Changing a nanobody against YoeB

The binder covers a patch of YoeB, a putative bacterial mRNA interferase, made up of a lysine-rich helix, several strands and the neighboring loops. Charged and hydrophobic side chains lie close together there. Nothing here has been measured: all structures and effects on binding are computed.

Target sequence: MYPIHLSKKAVKDIASLRKENPKYAAKLWDLILDIFKHPFTGIGEPEALKGDLRGWWSRRITQKHRLVYRIKNEVLEIASCYGHYGDK

Starting nanobody: DVQLVESGGGVVQPGGSLRLSCVASGYTFSKLSMGWYRQAPGKEREKVAHINTDGSTDYADSAKGRFTISRDESKNTVYLQMNSLRPEDTAAYYCRAFSIEDFEYYWGQGTLVTVSS

The two are predicted to dock like this:
């Protein structure tokens, strides 16, 4: 199981997900647990990102919200989990 | 707040070269993903080149083989070396930074490049 590092944005994003719909926060947790089992496959349509986000991955929380993450130095880093990553 | 100051634009003949510079301040430069975008009159802003925090680069097809992006950590500066310039490269060129920790984009005010006879 990886230690988790949350970016400043990710901390705010978790609060936003919970406020909008608690089921979205539950979905985020399901995605995190699946990442611990298989970091780059599984639920939420895992996708390797490009451009500024090269080296990062996404999984779907909802149609509107994406989990943006990576595994580096045995840490699960979460950059964002509210909204869609924008212009590529 | 990240602040970006571009320089190096100007007027040059077709086939000429220019080197654009962008000095970044207000954040740890090594944590910024940097890029160059351009916007010609009447067109949408488009990506030209990117350089990530690990030094890896990406180029638009229109820039491949002619333009080189680089970064100098000691000067907090990103460069765009533009060779074999063509009239269609005429545009305002914008430096852009991305901070993964803030999940935010920052833009410079732009520098003009004109390629004409």
């Amino acid at each position: 199981m990886y230690p988790i590092h949350l970016s400043k944005k990710a901390v705010k994003d978790i609060a936003s997900l919970r406020k909008e719909n608690p089921k979205y926060a539950a979905k985020l947790w399901d995605l995190i647990l699946d990442i611990f089992k298989h970091p780059f496959t599984g639920i939420g349509e895992p996708e390797a990102l490009k451009g500024d986000l090269r080296g990062w991955w996404s999984r779907r929380i909802t149609q509107k919200h994406r989990l943006v993450y990576r595994i580096k130095n045995e840490v699960l880093e979460i950059a964002s989990c509210y909204g869609h990553y924008g212009d590529k | 707040d990240v602040q970006l100051v571009e320089s190096g634009g100007g007027v040059v003949q077709p086939g000429g070269s220019l080197r654009l510079s962008c000095v970044a301040s207000g954040y740890t430069f090594s944590k910024l993903s940097m890029g160059w975008y351009r916007q010609a009159p009447g067109k949408e802003r488009e990506k030209v080149a990117h350089i990530n925090t690990d030094g890896s680069t990406d180029y638009a097809d229109s820039a491949k083989g002619r333009f080189t992006i680089s970064r100098d950590e000691s000067k907090n500066t990103v460069y765009l070396q533009m060779n074999s310039l063509r009239p269609e490269d005429t545009a305002a060129y914008y430096c852009r930074a991305f901070s993964i920790e803030d999940f935010e984009y920052y833009w410079g005010q732009g520098t003009l490049v004109t390629v004409s006879s």

Residues are numbered sequentially along each chain, not by an antibody scheme. At the start, binder Ser33 (CDR1) and His50 (CDR2) hydrogen-bond to target Asp52, and binder Arg96 (CDR3) forms a salt bridge with it. Further along CDR3, positions 98 and 100 to 103 reach the target's loops, strands and helix. Each mutant is built on and compared with the template, the best design so far.

1. For predicted binding, is Asp58→Glu + Phe98→Trp an improvement or a regression? Prediction: a regression. The model finds no convincing placement for this mutant. Binder Asp58, in CDR2, has no steady contact, whereas Phe98 packs on target Asp52 and Leu53. That makes the ring change the likelier cause, though it is not isolated. The starting design remains the template.

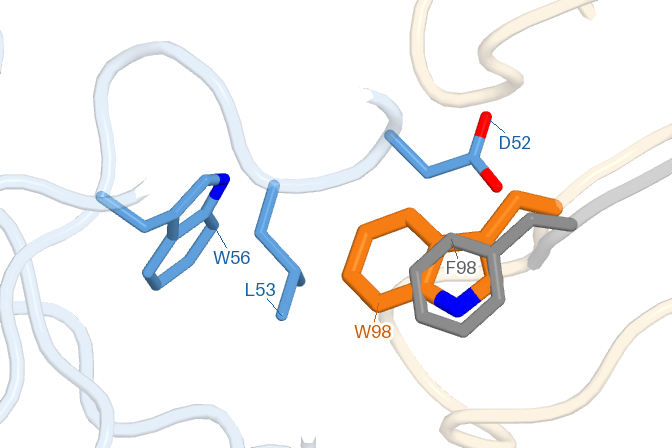
Phe98→Trp beside target Asp52, Leu53 and Trp56, with the old side chain gray, the new one orange and target residues blue. Each close-up shows one of several predicted models, with close polar atoms joined by dashes; the discussion ignores those that don't recur across predictions.

2. Is modelled binding lower or higher after Ser56→Trp + Glu101→Asp? Prediction: higher. Binder Ser56 only grazes target Arg54, but tryptophan packs against it, and an aromatic face suits arginine's flat, charged group. The shorter Asp101 gives up packing on target Ser7 and a hydrogen bond to the Lys8 backbone. Binder His50 also gains contact with target Gly51. The tryptophan plausibly drives the gain, and both changes enter the template.

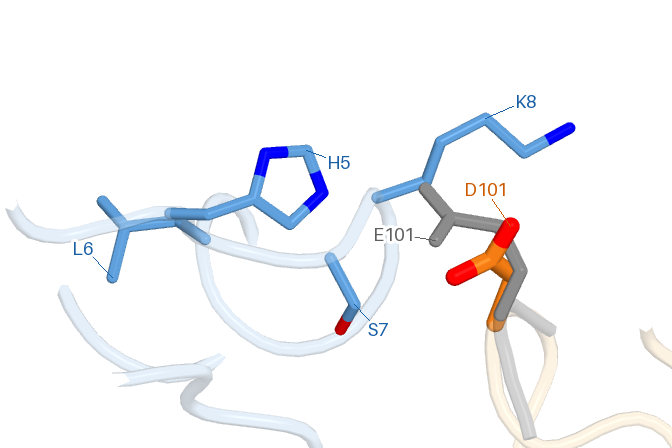
Glu101→Asp beside target His5, Leu6, Ser7 and Lys8.

3. Is Phe98→Trp + Asp101→Leu + Tyr105→Ile predicted to improve on the template? Prediction: no, a step backward. Binder Trp98 still packs on target Asp52 and Leu53, so the larger ring can fit, and Leu101 merely brushes target Lys9. The clearest loss is binder Tyr105's packing on target Lys88, which isoleucine does not reproduce. Removing an acid near the helix lysines may also cost something.

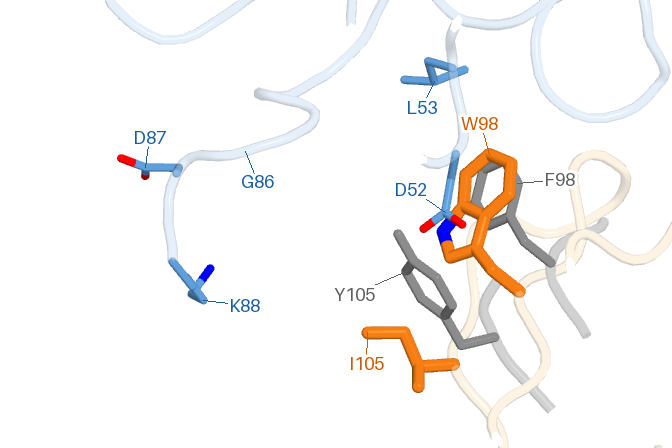
Phe98→Trp + Tyr105→Ile with target Asp52, Leu53, Gly86, Asp87 and Lys88.

4. Would Lys31→Thr + His50→Arg + Asp54→Glu + Phe103→Tyr help or hurt the modelled interaction? Prediction: help. Binder Arg50 replaces a hydrogen bond to target Asp52 with salt bridges to Asp52 and Asp87. Binder Glu54 reaches target Arg70 and Lys72, bridging to both where aspartate made no steady contact. Binder Tyr103 keeps the old ring's packing except on target Val68, and position 31 stays clear of the target.

Elsewhere, binder Asn52 moves its hydrogen bond from the backbone of target Gly51 to that of Arg54, and binder Asp101 bonds to the target Lys8 backbone. Better charge pairing is the likely benefit. All four changes are carried forward.

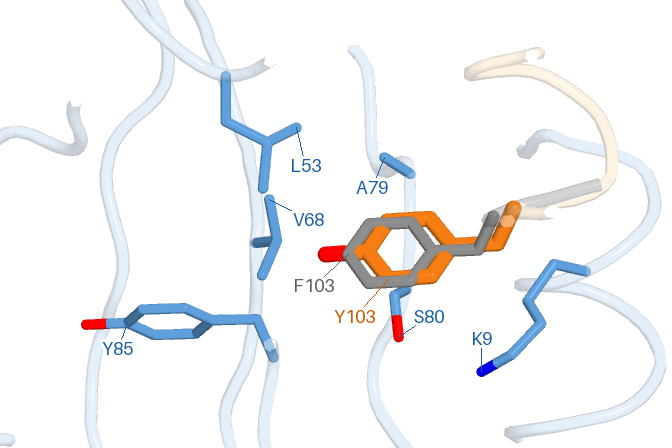
Phe103→Tyr among target Lys9, Leu53, Val68, Ala79, Ser80 and Tyr85.

5. Does the model rate Gly55→Ser + Glu104→Lys an improvement or a regression? Prediction: a regression. Neither binder position holds a steady contact before or after. Binder Asn52 gains packing on target Asp52 and binder Tyr103 a hydrogen bond to target Ser80, but binder Asp101 loses its backbone-to-backbone bond with target Lys8. The cause may be indirect, through loop shape or added positive charge near a lysine-rich surface.

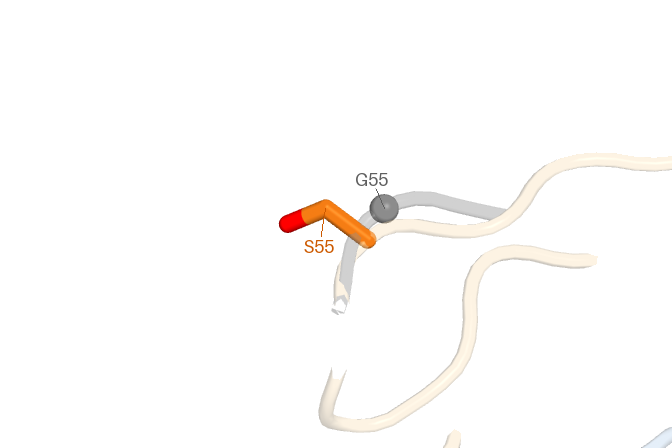
Gly55→Ser, with no target residue near enough to be drawn.

6. Is expected binding lower or higher after Arg50→Tyr + Asp102→Asn + Tyr103→Leu? Prediction: much lower. No reliable complex emerges. The binder gives up Arg50's salt bridges and the Tyr103 ring that lies against target Lys9, Leu53, Ala79, Ser80 and Tyr85. Either loss probably matters more than Asp102, which by now hardly touches target Lys9.

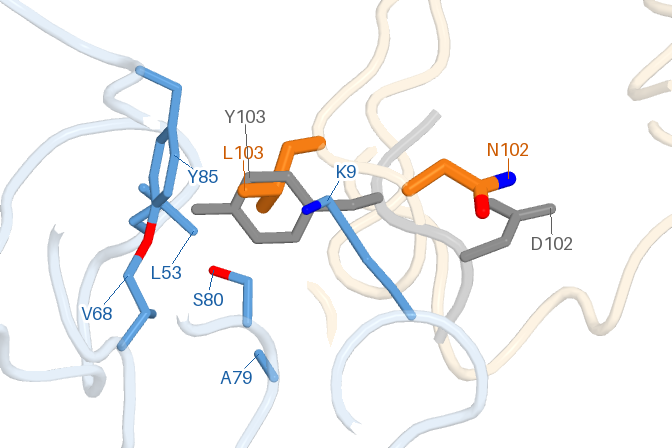
Tyr103→Leu + Asp102→Asn with target Lys9, Leu53, Val68, Ala79, Ser80 and Tyr85.

7. Should we expect Ser99→Asp + Ile100→Leu + Asp102→Gln to improve on the template? Prediction: yes, an improvement. The longer Gln102 packs on target Lys8. Binder Leu100 keeps isoleucine's contact with target Trp56 but drops Leu53 and Ala79, and position 99 has no steady partner either way. With packing both gained and lost, the contacts only partly explain the result. All three changes join the template.

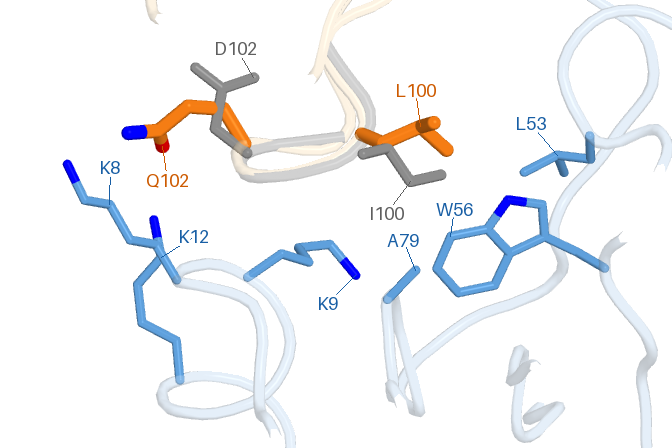
Ile100→Leu + Asp102→Gln with target Lys8, Lys9, Lys12, Leu53, Trp56 and Ala79.

8. Would Arg50→His + Trp56→Arg + Asp101→Glu + Tyr103→Phe be expected to help or hurt? Prediction: hurt, badly. Binder His50 offers target Asp52 a hydrogen bond in place of a salt bridge. Binder Arg56 still packs on target Arg54, but puts like charges together. Binder Glu101 loses the backbone-to-backbone bond with target Lys8, and Gln102 slips off that lysine. Phe103 keeps tyrosine's contacts, so the other changes look more responsible.

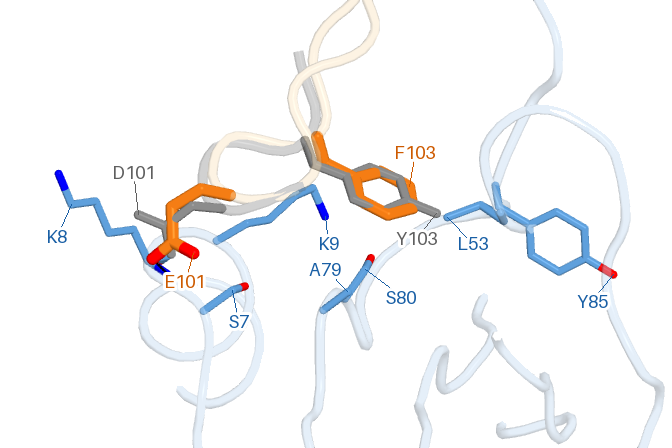
Tyr103→Phe + Asp101→Glu with target Ser7, Lys8, Lys9, Leu53, Ala79, Ser80 and Tyr85.

9. In computed binding, is Ser33→Ala + Trp56→Ser + Phe98→Leu + Leu100→Arg an improvement or a regression? Prediction: a large regression. The model cannot place the binder with confidence. Alanine lacks the hydroxyl that bonds to target Asp52, the rings against target Arg54 and Leu53 are gone, and a charge replaces the leucine on target Trp56. Any of these could contribute.

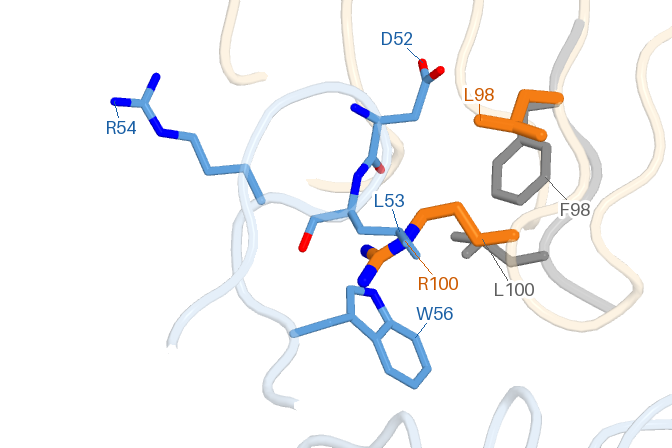
Leu100→Arg + Phe98→Leu, laid onto the template's pose, with target Asp52, Leu53, Arg54 and Trp56.

10. Is predicted binding lower or higher after Phe98→His + Asp101→Leu? Prediction: far lower. The binder's position becomes uncertain. Histidine is smaller and more polar than the ring that covers target Asp52 and Leu53. In the template, binder Asp101 hydrogen-bonds to the backbone of target Lys8 and Lys9. Leucine could keep main-chain bonds in principle, but its side chain can make none.

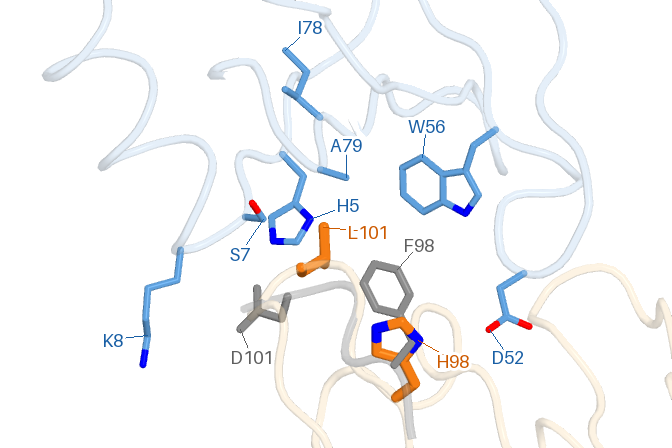
Asp101→Leu + Phe98→His with target His5, Ser7, Lys8, Asp52, Trp56, Ile78 and Ala79.

11. Does the model favor Ser33→Ile + Glu54→Leu + Phe98→Tyr + Leu100→Val over the template? Prediction: no, a long step backward. There is no dependable pose to inspect. Hydrophobic side chains cannot replace binder Ser33's hydrogen bond to target Asp52 or binder Glu54's salt bridges to target Arg70 and Lys72. Those losses may suffice, though the CDR3 changes also alter packing residues.

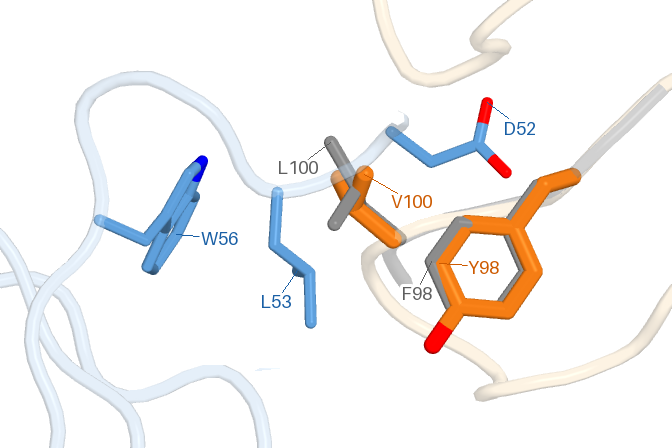
Leu100→Val + Phe98→Tyr, laid onto the template's pose, with target Asp52, Leu53 and Trp56.

12. Would Arg50→His + Trp56→Ser + Leu100→Phe + Tyr103→Phe help or hurt predicted binding? Prediction: hurt, by a wide margin. Yet new contacts appear. Binder Phe100 adds target Leu53 and Ala79, and Phe103 trades Leu53 for Val68 and Lys88. Binder His50 and Ser56 hydrogen-bond to target Arg54, binder Thr53 bonds to target Arg70, and binder Glu104 pairs with target Lys88.

Against that, the binder loses Arg50's salt bridge, its tryptophan on target Arg54 and Gln102's packing on target Lys8, while Ser33 shifts its bond to the target Asp52 backbone. The new contacts apparently cannot make up for these.

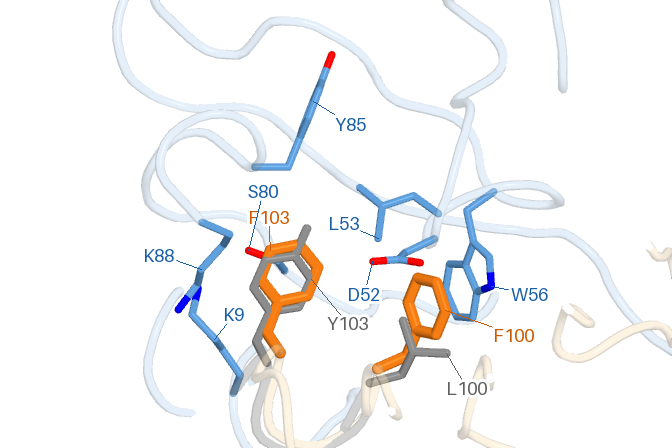
Tyr103→Phe + Leu100→Phe with target Lys9, Asp52, Leu53, Trp56, Ser80, Tyr85 and Lys88.

13. Is Ser33→Tyr + Thr53→Asn + Phe98→Tyr a predicted improvement or regression? Prediction: a severe regression. The complex is not modelled convincingly. Binder Thr53 only skims target Arg70, but Ser33 and Phe98 both sit against target Asp52. Enlarging both may crowd that aspartate.

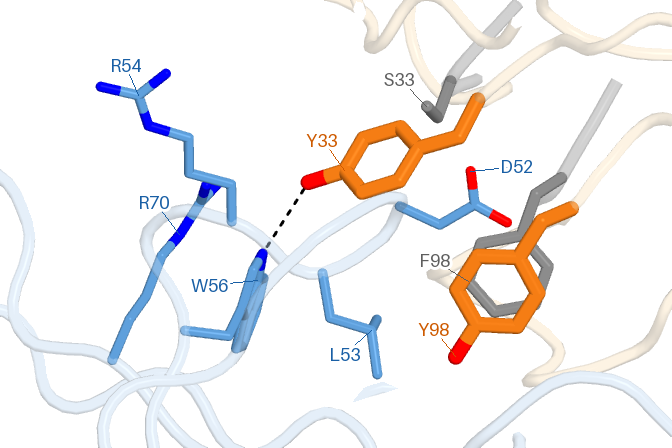
Ser33→Tyr + Phe98→Tyr with target Asp52, Leu53, Arg54, Trp56 and Arg70.

14. Is computed binding lower or higher after Trp56→Lys + Tyr103→Ile? Prediction: much lower. No trustworthy arrangement results. Lysine puts a positive charge where the binder's tryptophan rests on target Arg54. Branched isoleucine probably cannot span the patch from target Lys9 to Tyr85 as a ring does.

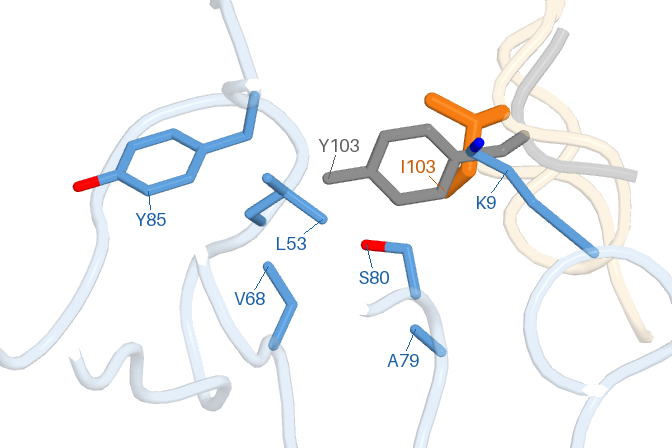
Tyr103→Ile among target Lys9, Leu53, Val68, Ala79, Ser80 and Tyr85.

15. Is Arg50→Lys + Asn52→Glu + Phe98→His expected to beat the template? Prediction: no, it falls far behind. The model settles on no clear pose. Lysine keeps the charge facing target Asp52 but lacks arginine's forked bonding geometry. Glutamate brings an acid near that aspartate and replaces the amide bonded to the target Arg54 backbone. His98 again alters the packing ring, so blame cannot be assigned.

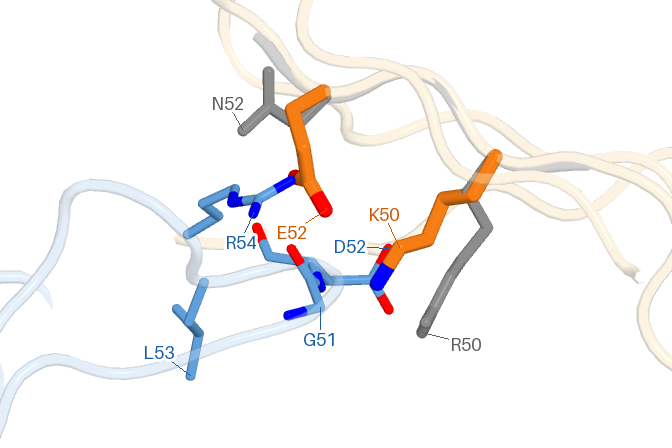
Arg50→Lys + Asn52→Glu, laid onto the template's pose, with target Gly51, Asp52, Leu53 and Arg54.

16. Would Trp56→Leu + Asp101→Glu + Tyr103→Asp + Tyr105→Asn help or hurt in the model? Prediction: hurt, heavily. The binder has no well-defined position. It loses the rings that pack on target Arg54, Tyr85 and Lys88, and lengthens the acid beside target Lys8. Asp103 looks especially ill-suited, putting a charge against target Leu53 and Ala79.

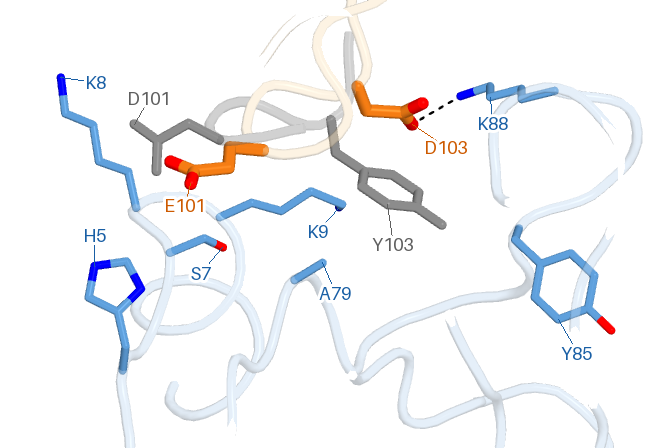
Tyr103→Asp + Asp101→Glu with target His5, Ser7, Lys8, Lys9, Ala79, Tyr85 and Lys88.

17. For expected binding, is Thr57→Ser + Phe98→Tyr an improvement or a regression? Prediction: a large regression. Even these modest changes leave no reliable pose. Binder Thr57 has no steady contact, so suspicion falls on the hydroxyl added beside target Asp52 and Leu53. It may have no room or bonding partner there, although an indirect effect of Ser57 is possible.

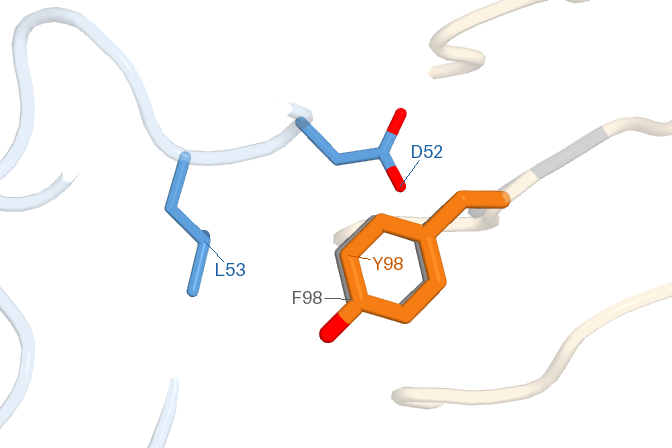
Phe98→Tyr, laid onto the template's pose, with target Asp52 and Leu53.

18. Is modelled binding lower or higher after Asn52→Ser + Phe98→Tyr + Leu100→Arg? Prediction: far lower. The placement is again uncertain. Serine may be too short to keep binder Asn52's bond to the target Arg54 backbone, and arginine replaces the hydrophobic contact with target Trp56. Tyr98 is shared with mutants 11, 13 and 17, which fare similarly.

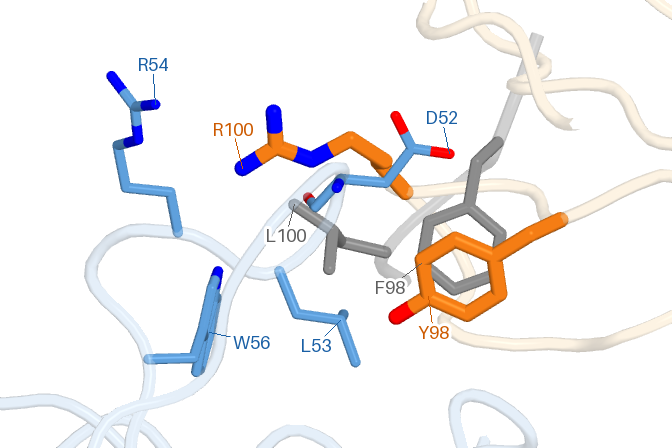
Leu100→Arg + Phe98→Tyr with target Asp52, Leu53, Arg54 and Trp56.

19. Is Ser33→Arg + Tyr105→Phe a predicted advance on the template? Prediction: no, a major step backward. No credible complex forms in the model. Arginine could pair with target Asp52, but binder Arg50 and Arg96 already do, and serine's place may be too tight for it. Phe105 retains a ring for target Lys88 and seems the milder change.

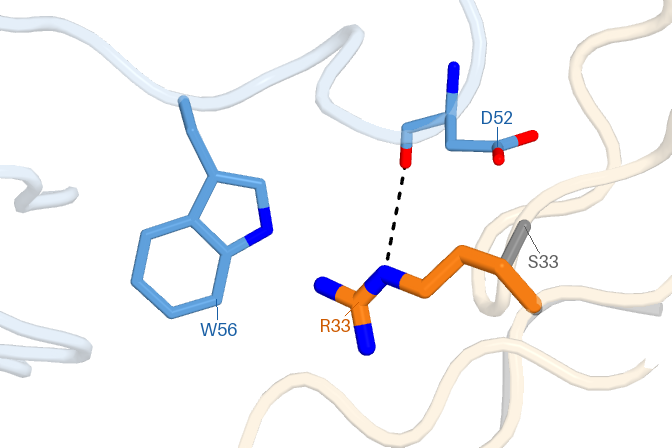
Ser33→Arg beside target Asp52 and Trp56.

The best design overall is mutant 7, which also carries the changes of mutants 2 and 4. It is predicted to bind far better than the starting nanobody, and its interface is modelled with confidence.

Final sequence: DVQLVESGGGVVQPGGSLRLSCVASGYTFSTLSMGWYRQAPGKEREKVARINTEGWTDYADSAKGRFTISRDESKNTVYLQMNSLRPEDTAAYYCRAFDLDQYEYYWGQGTLVTVSS

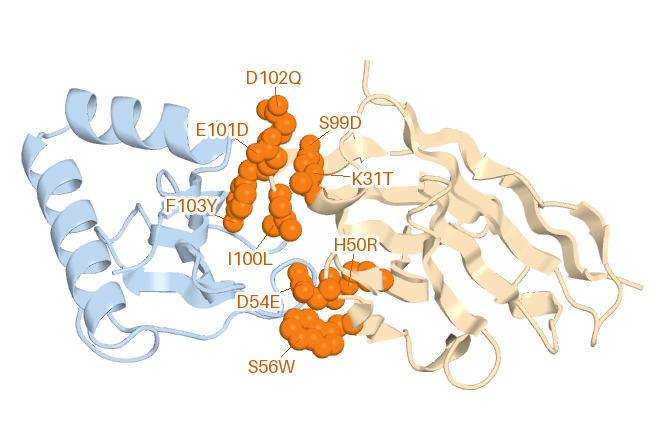
The whole final complex, with the target pale blue, the binder pale orange and side chains that differ from the start as orange spheres.

What does this target want? Since changes always come in groups, the preferences at single positions are inferences. Around target Asp52, the predictions favor a small hydroxyl at binder position 33, arginines at 50 and 96, and phenylalanine at 98. Every mutant that replaces Ser33 or Phe98 falls behind. In CDR2 they favor Asn52 for the target Arg54 backbone, tryptophan at 56 against that arginine's side chain, and Glu54 to reach target Arg70 and Lys72.

In the rest of CDR3, they favor an aliphatic residue at 100 against target Trp56, with Asp101 and Gln102 along the helix at target Lys8 and Lys9. They also favor an aromatic ring at 103, spanning target Lys9, Leu53, Ala79, Ser80 and Tyr85, and Tyr105 on target Lys88.

The predictions argue against crowding target Asp52, facing target Arg54 with a positive charge, putting charges at binder positions 100 or 103, and trading the established salt bridges and aromatic packing for new contacts elsewhere.